# Designing a minibinder against a BLUF domain-containing protein

Target, a BLUF domain-containing protein from Hyphomicrobiales: MKRIELNRDQQLAPDTCRLIYVSEMTIAGKRPSVARQVSAILEASREFNRRAGITGALLCDLKRFTQVLEGPPHTVKSLYGHIACDSRHKNVTLLEFISVPKREFETWSMAYVVAPPKHVAHYSEQGDGSKSEAELIVDLMRYLLLQRSSN

Starting minibinder, 94 residues: MDDYDEVIDKITEQISNKVYEKLSDEQREKLIEKEKEKLKKLSKEDLKDIYEYLALQQEIFEKDAEYGNENYANYELMQEFFEKLKNIIEEILS

Modelled complex:
Amino acid sequence: MKRIELNRDQQLAPDTCRLIYVSEMTIAGKRPSVARQVSAILEASREFNRRAGITGALLCDLKRFTQVLEGPPHTVKSLYGHIACDSRHKNVTLLEFISVPKREFETWSMAYVVAPPKHVAHYSEQGDGSKSEAELIVDLMRYLLLQRSSN
Amino acid sequence: MDDYDEVIDKITEQISNKVYEKLSDEQREKLIEKEKEKLKKLSKEDLKDIYEYLALQQEIFEKDAEYGNENYANYELMQEFFEKLKNIIEEILS
Repeated sequence: MKRIELNRDQQLAPDTCRLIYVSEMTIAGKRPSVARQVSAILEASREFNRRAGITGALLCDLKRFTQVLEGPPHTVKSLYGHIACDSRHKNVTLLEFISVPKREFETWSMAYVVAPPKHVAHYSEQGDGSKSEAELIVDLMRYLLLQRSSN
Repeated sequence: MDDYDEVIDKITEQISNKVYEKLSDEQREKLIEKEKEKLKKLSKEDLKDIYEYLALQQEIFEKDAEYGNENYANYELMQEFFEKLKNIIEEILS
């Protein structure tokens, strides 16, 4: 008779990581082409993320993508590798990849935020040095999302 | 910044900050009239680009609402915003 031993590590809560990157959208046409690319990215991301336990947000300022991904470290890292090779953007720059105690976008498989470039640049420049660029980006995305009227 | 960029950035700001749904009916009419006057100054090529941009942002909004992230009252107002601007462009291009 073979005895199965229980591994105490099996009861540890899974780690949650947050990954943030910024990239430049590939200029393959005018702003309608940009919006079409965003629609396709959102459709694909929402389906995959729901199955994989990934949440997050995509900010588009019509020139750049900024994306937050939250989930299991290995899954997030693997997804980022695929995203970084996507031809719809270039100059992909990793801003943050850290363990976090909670998710900031837990109810969204991929929230979408659009904002003019001047709003994104202006918000980032108003930091007083107490918050990292990544923290300011998360704050901006949450601010824009939570302005949506639910009353 | 040229006229096209100013118009598209303003439209994007209105979507981003949910401006239209926060206004009174009178303020919405004035906002739409202001945008109409700006749109009249643009080239046909720029108007076609803005029309497609509005249609795609509207599609994204509709899918986001179907996913359960929007209440019904805000949905109708944002649809009105998109439709009114698209109709103005159609009228100018006709």

The site combined a target helix bearing Arg31, Ala35, Arg36, Leu42 and Arg46, a strand bearing Tyr112 and Val114, and a helix bearing Gln147 and Arg148. The binder met these with its helices 1 and 3 and the loop after helix 3.

All structures and binding effects described here were computational predictions, not measurements. Each trial mutated the current lead, the best design up to that point.

## Around the target's Arg31 and Ala35

Trial 1. After D5E, the binder's predicted affinity matched that of the current lead, which stayed in place. Asp5, in binder helix 1, had formed a salt bridge with the target's Arg31. Glutamate keeps the charge on a longer arm, but the variant could not be placed reliably, so whether the bridge survived was unknown.

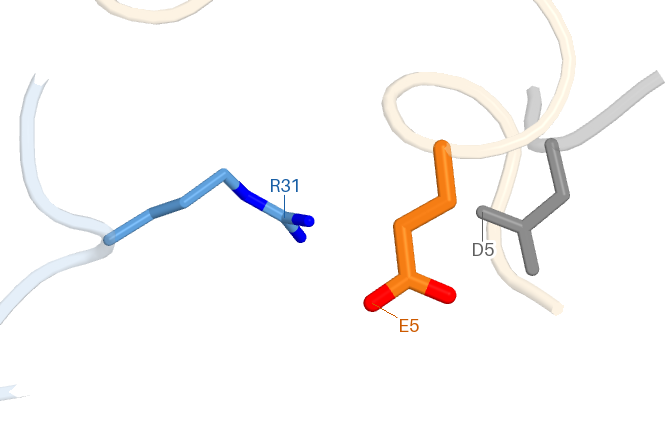
D5E beside the target's Arg31, with the old side chain in gray, the new one in orange and target residues in blue. Dashes in these pictures mark polar contacts in a single prediction; a bond that most other predictions lack is treated as absent in the text.

Trial 2. Against the current lead, Y53A+E59D lost on predicted affinity and was dropped. In binder helix 3, Tyr53 had rested against the target's Ala35 and Leu62, while Glu59 had no lasting partner. The variant's placement was uncertain. Removing a ring from a nonpolar patch was the likelier cause, though the two mutations were not separated.

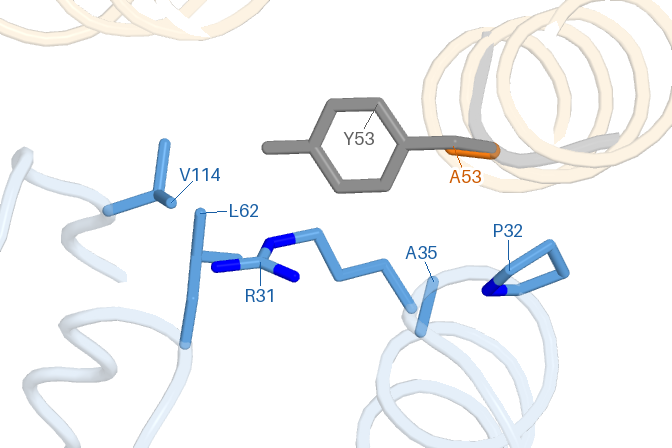
Y53A, laid onto the earlier design's pose, near the target's Arg31, Ala35 and Leu62.

Trial 3. Next came Y4F+K22Y, which was predicted to hurt binding and was discarded. The binder's Tyr4 had leaned on the target's Arg31, and Lys22, in the loop after helix 1, had grazed the target's Gln147. One position lost a hydroxyl and the other traded a charge for a ring. With no dependable model of the complex, neither could be singled out.

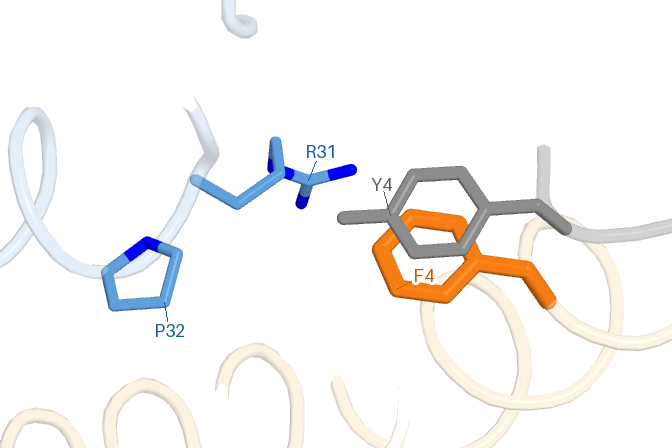
Y4F beside the target's Arg31 and Pro32.

Trial 4. Per the model, binding after Y4D moved downward, and the current lead was kept. Aspartate might seem a natural partner for the target's Arg31, but it lacks the broad face that the binder's Tyr4 had laid against that residue. This surface may have mattered more than an added charge, though no trustworthy pose emerged to confirm it.

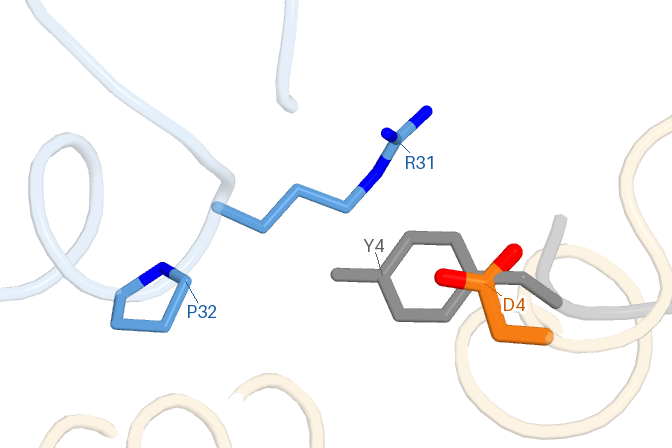
Y4D, laid onto the earlier design's pose, near the target's Arg31 and Pro32.

## Helix 1 and its neighbours

Trial 5. After K18V+L56V, the binder showed a large gain in predicted affinity, and this variant became the current lead. Lys18, in binder helix 1, had lain against the target's Gln147 and Arg148, whereas Val18 only brushed Tyr143, Leu144 and Gln147. In binder helix 3, Val56 kept Leu56's contact with the target's Ala35 and added Arg36.

Elsewhere, the binder's Tyr53 and Tyr67 reached the target's Arg31 and Arg46, respectively. Binder Thr12 left target Leu62, and binder Gln57 lost its hydrogen bond to target Tyr112. Removing a positive charge near Arg148 may have eased repulsion, and smaller side chains may have let the helices settle differently. Neither mutation could be credited alone.

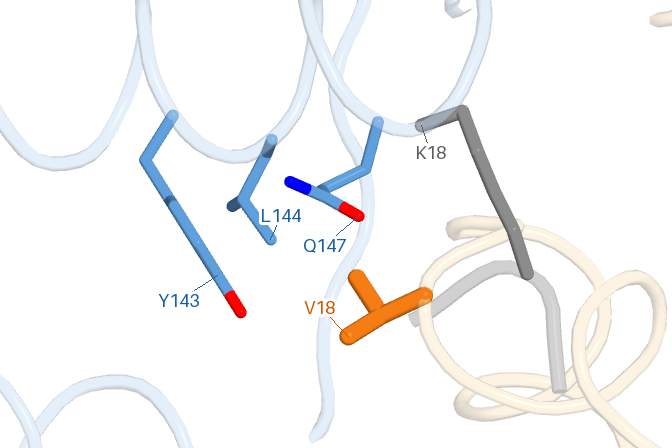
K18V near the target's Tyr143, Leu144 and Gln147, with the old binder laid onto the new pose.

Trial 6. The I8Q+S16V variant lost to the current lead on predicted affinity and was set aside. In binder helix 1, Gln8 touched the target's Arg31 as Ile8 had, and Val16 sat against the target's Val114 and Ala115, where Ser16 had made only faint contacts. The binder's Asp9 also gained a salt bridge to Arg31.

However, three binder contacts vanished: Tyr4 with the target's Arg31, Lys22's hydrogen bond to Gln147, and Asp64's salt bridge to Arg148. The local gains apparently did not repay these losses.

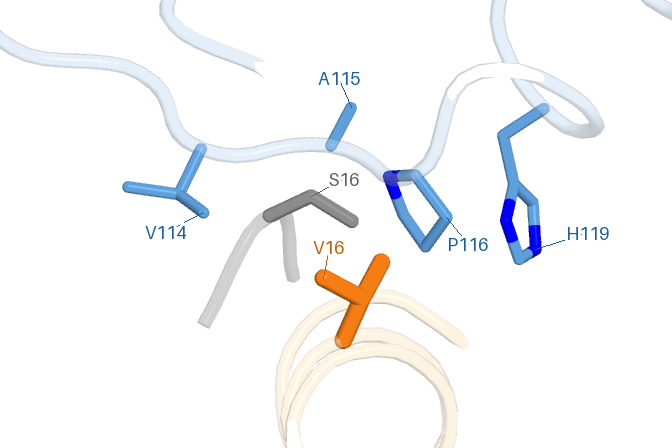
S16V near the target's Val114, Ala115 and Pro116, with the old binder laid onto the new pose.

Trial 7. The next pair, K22I+N71F, was predicted to weaken binding and was not kept. The binder's Lys22 had hydrogen-bonded to the target's Gln147, which an isoleucine side chain cannot do, and Ile22 found no stable contact. In the loop after binder helix 3, Asn71 had skimmed the target's Arg148 and Ser149, and Phe71 skimmed only Ser149. Despite a new salt bridge from binder Asp46 to target Lys30, two greasy side chains with little to bury probably made a poor trade.

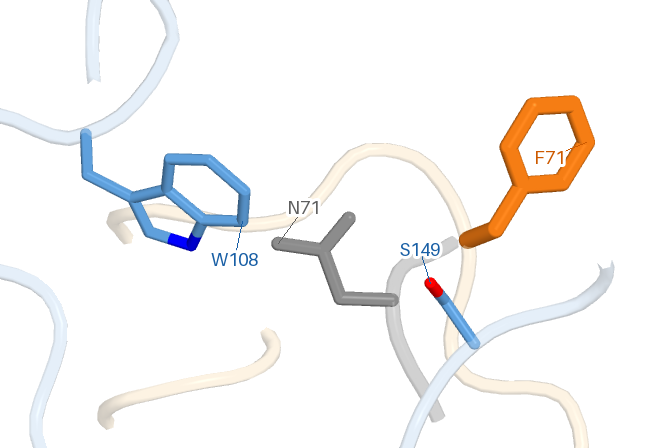
N71F near the target's Trp108 and Ser149.

Trial 8. Modelled binding after Y4R+K22L moved sharply downward, leaving the current lead unchanged. The variant had no reliable pose. Arginine at binder position 4 plausibly repelled the target's Arg31, where tyrosine had rested, and the binder's Leu22 could not supply the hydrogen bond to the target's Gln147. Either could have contributed.

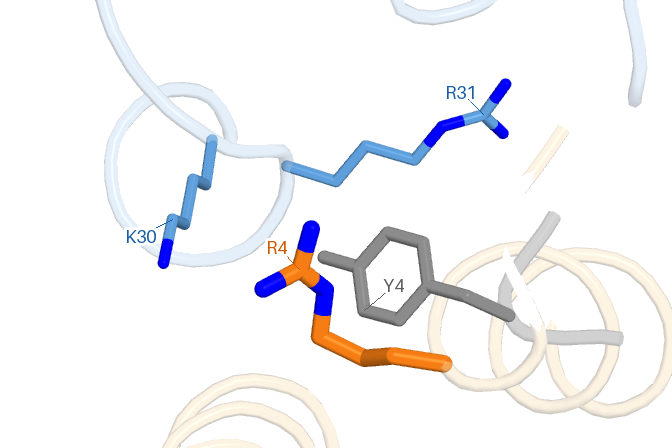
Y4R beside the target's Lys30 and Arg31.

## Helix 3 along the target's Tyr112 and Arg46

Trial 9. After D64F, the binder showed a loss in predicted affinity relative to the current lead, and Asp64 was retained. This binder residue had formed salt bridges with both Arg46 and Arg148 of the target. Phe64 gave them up for nonpolar contact with the target's Leu42. A position between two arginines seemed to need charge more than bulk.

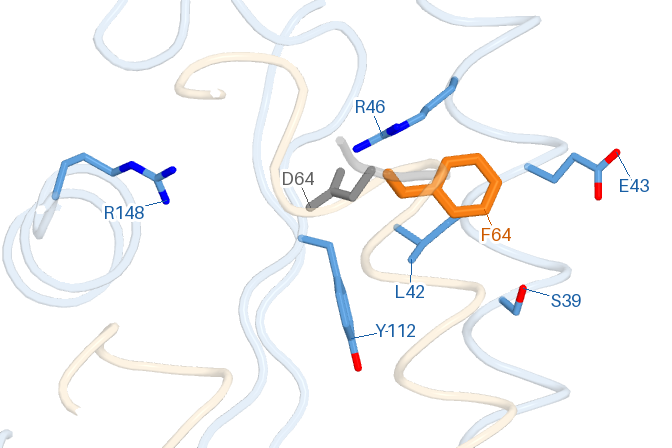
D64F among the target's Leu42, Arg46, Tyr112 and Arg148.

Trial 10. Against the current lead, I60P lost heavily on predicted affinity and was rejected. The binder's Ile60 had nestled against the target's Ser39 and Tyr112, and the variant could not be positioned with any certainty. Proline lacks the backbone NH that a helix needs for hydrogen bonding, so it probably distorted helix 3 as well as removing that packing.

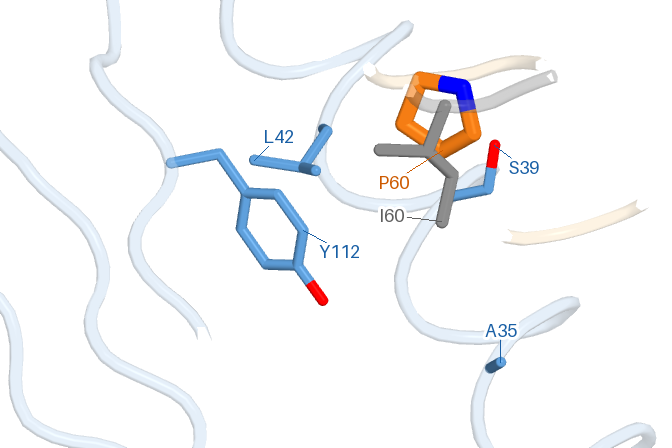
I60P near the target's Ser39, Leu42 and Tyr112.

Trial 11. Then came Y67D, which was predicted to help binding and became the current lead. Tyr67, late in binder helix 3, had simply rested on the target's Arg46. Asp67 stayed against it, formed salt bridges with the target's Arg46 and Arg50, and hydrogen-bonded to the Ser109 side chain and the backbone of Ser109 and Met110. A compact carboxylate appeared well suited to this cluster of positive charges and hydrogen-bond donors.

The binder's Asp64 also gained a hydrogen bond to the target's Tyr112 backbone, while binder Lys63 and Tyr72 met target Glu43 and Trp108, respectively. Binder Tyr4 lost touch with target Arg31.

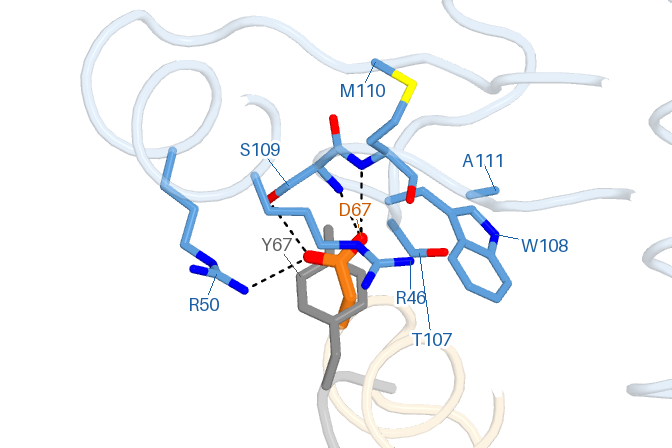
Y67D among the target's Arg46, Arg50, Ser109 and Met110.

Trial 12. Per the model, binding after I60L+G68N moved neither up nor down, so the current lead stood. The binder's Leu60 met the target's Ser39 and Tyr112 just as Ile60 had. In the following loop, Gly68 had hardly reached the target's Thr107 and Trp108, whereas Asn68 hydrogen-bonded to the first and lay against the second. Binder Gln57 regained its bond to Tyr112, but the binder's Val18, Lys63 and Asp64 lost packing against the target's Arg148, Glu43 and Trp108, respectively. Gains and losses may have cancelled.

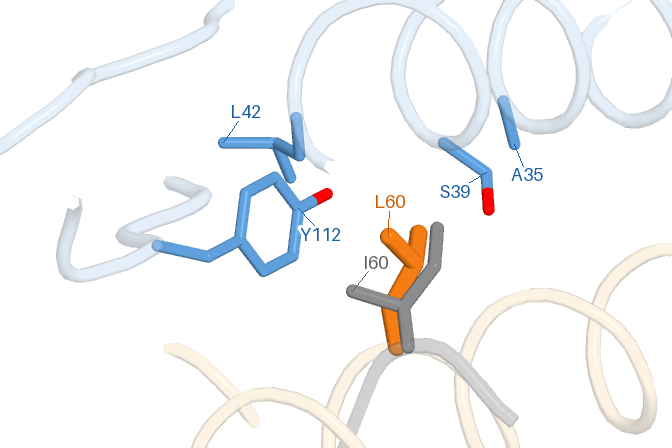
I60L near the target's Ser39, Leu42 and Tyr112.

## The two ends of the interface

Trial 13. After D9F+A73Q, predicted affinity was on a par with the current lead, and the pair was not adopted. In binder helix 1, Phe9 exchanged Asp9's salt bridge to the target's Arg31 for contact with Pro116 and Lys118. Binder loop residue Ala73 had been in slight contact with the target's tail, and Gln73 held nothing steadily.

Among other shifts, the binder's Tyr4 returned to Arg31, Gln57 bonded to the target's Tyr112, and a salt bridge to the target's Lys30 passed from binder Glu45 to Asp46. The new packing may have roughly offset what was lost.

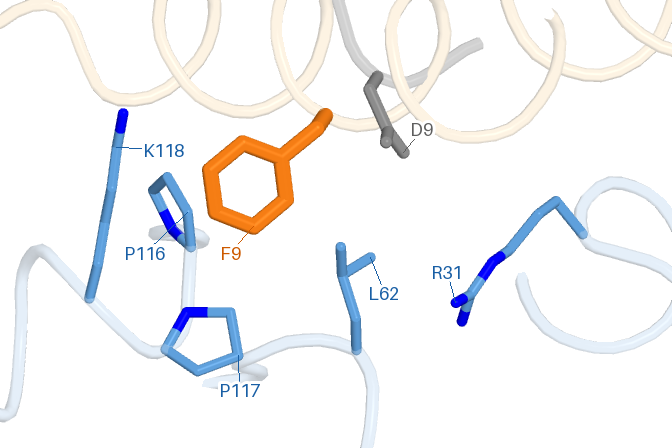
D9F near the target's Arg31, Pro116 and Lys118.

Trial 14. The I8E+E52W variant lost to the current lead by a wide margin on predicted affinity and was abandoned. The binder's Ile8 had lain against the target's Arg31, while Glu52, in binder helix 3, had touched the target's Pro32 and formed a salt bridge with Arg36. No credible pose was found. The pair removed a nonpolar side chain and replaced a charge partner with a bulky ring, and either change might have been costly.

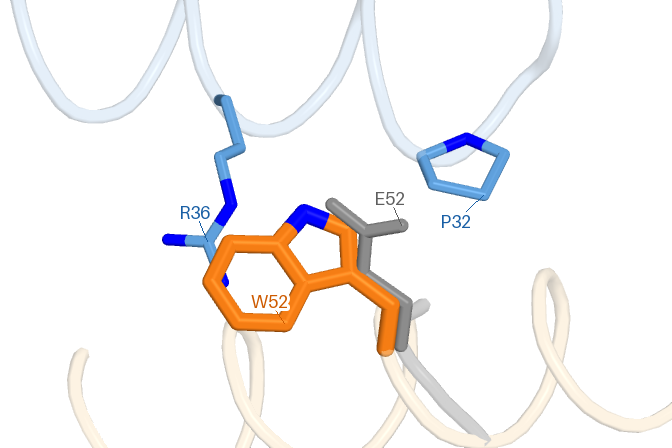
E52W, laid onto the earlier design's pose, beside the target's Pro32 and Arg36.

Trial 15. With Y20H+G68Y, binding was predicted to improve, and the variant became the current lead. In the loop after binder helix 1, Tyr20 had no regular partner, and His20 lightly touched the target's Tyr143 and Gln147. The binder's Tyr68 spread across the target's Thr107, Trp108 and Ser149, a surface that glycine had left nearly bare.

The binder's Tyr4, Glu13 and Gln57 regained the target's Arg31, Pro116 and Tyr112, respectively, while binder Ser16 and Val18 lost some packing. The new ring offered the more obvious explanation, but G68Y was never tested alone.

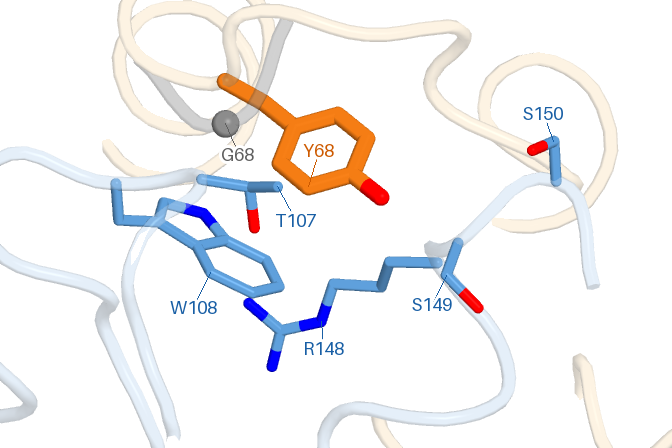
G68Y near the target's Thr107, Trp108 and Ser149.

## The whole interface

The best design overall came from trial 15 and carried K18V+Y20H+L56V+Y67D+G68Y. It was predicted to bind far better than the starting design, with a confidently modelled interface.

Final sequence: MDDYDEVIDKITEQISNVVHEKLSDEQREKLIEKEKEKLKKLSKEDLKDIYEYLAVQQEIFEKDAEDYNENYANYELMQEFFEKLKNIIEEILS

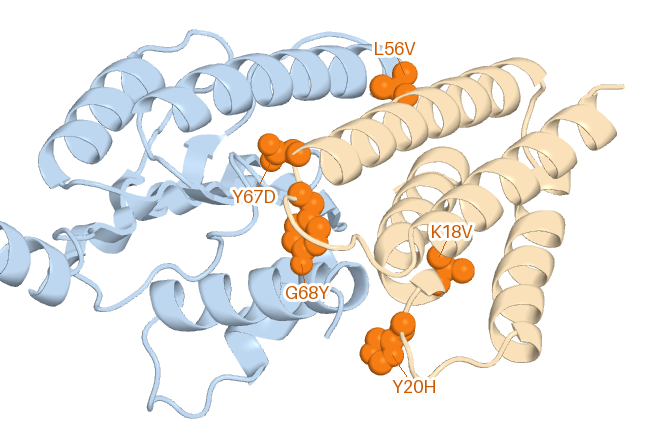
The final complex, with the target in pale blue, the binder in pale orange and side chains that differ from the start as orange spheres.

The predictions favored acidic side chains facing this target's arginines. The clearest cases were binder Asp64, between the target's Arg46 and Arg148, and binder Asp67, at Arg46, Arg50 and the Ser109 loop. Aromatic rings did worse at both positions. The binder's Glu52 paired with the target's Arg36, and its Asp5 and Asp9 with Arg31, although variants altering 5 or 9 held level.

They also favored nonpolar surface alongside those charges: binder Tyr4 and Ile8 at the target's Arg31, Tyr53 and Val56 over Ala35, and isoleucine or leucine at binder position 60 against Tyr112. Valine at binder position 18, histidine at 20 and tyrosine at 68, the last covering the target's Trp108, belonged to favored pairs whose individual contributions remained unresolved.

The predictions argued against proline within helix 3, charged replacements for Tyr4, and bulky rings in place of the acids at 64 and probably 52. Every variant replacing the binder's Lys22 also fared worse, though each carried a second mutation.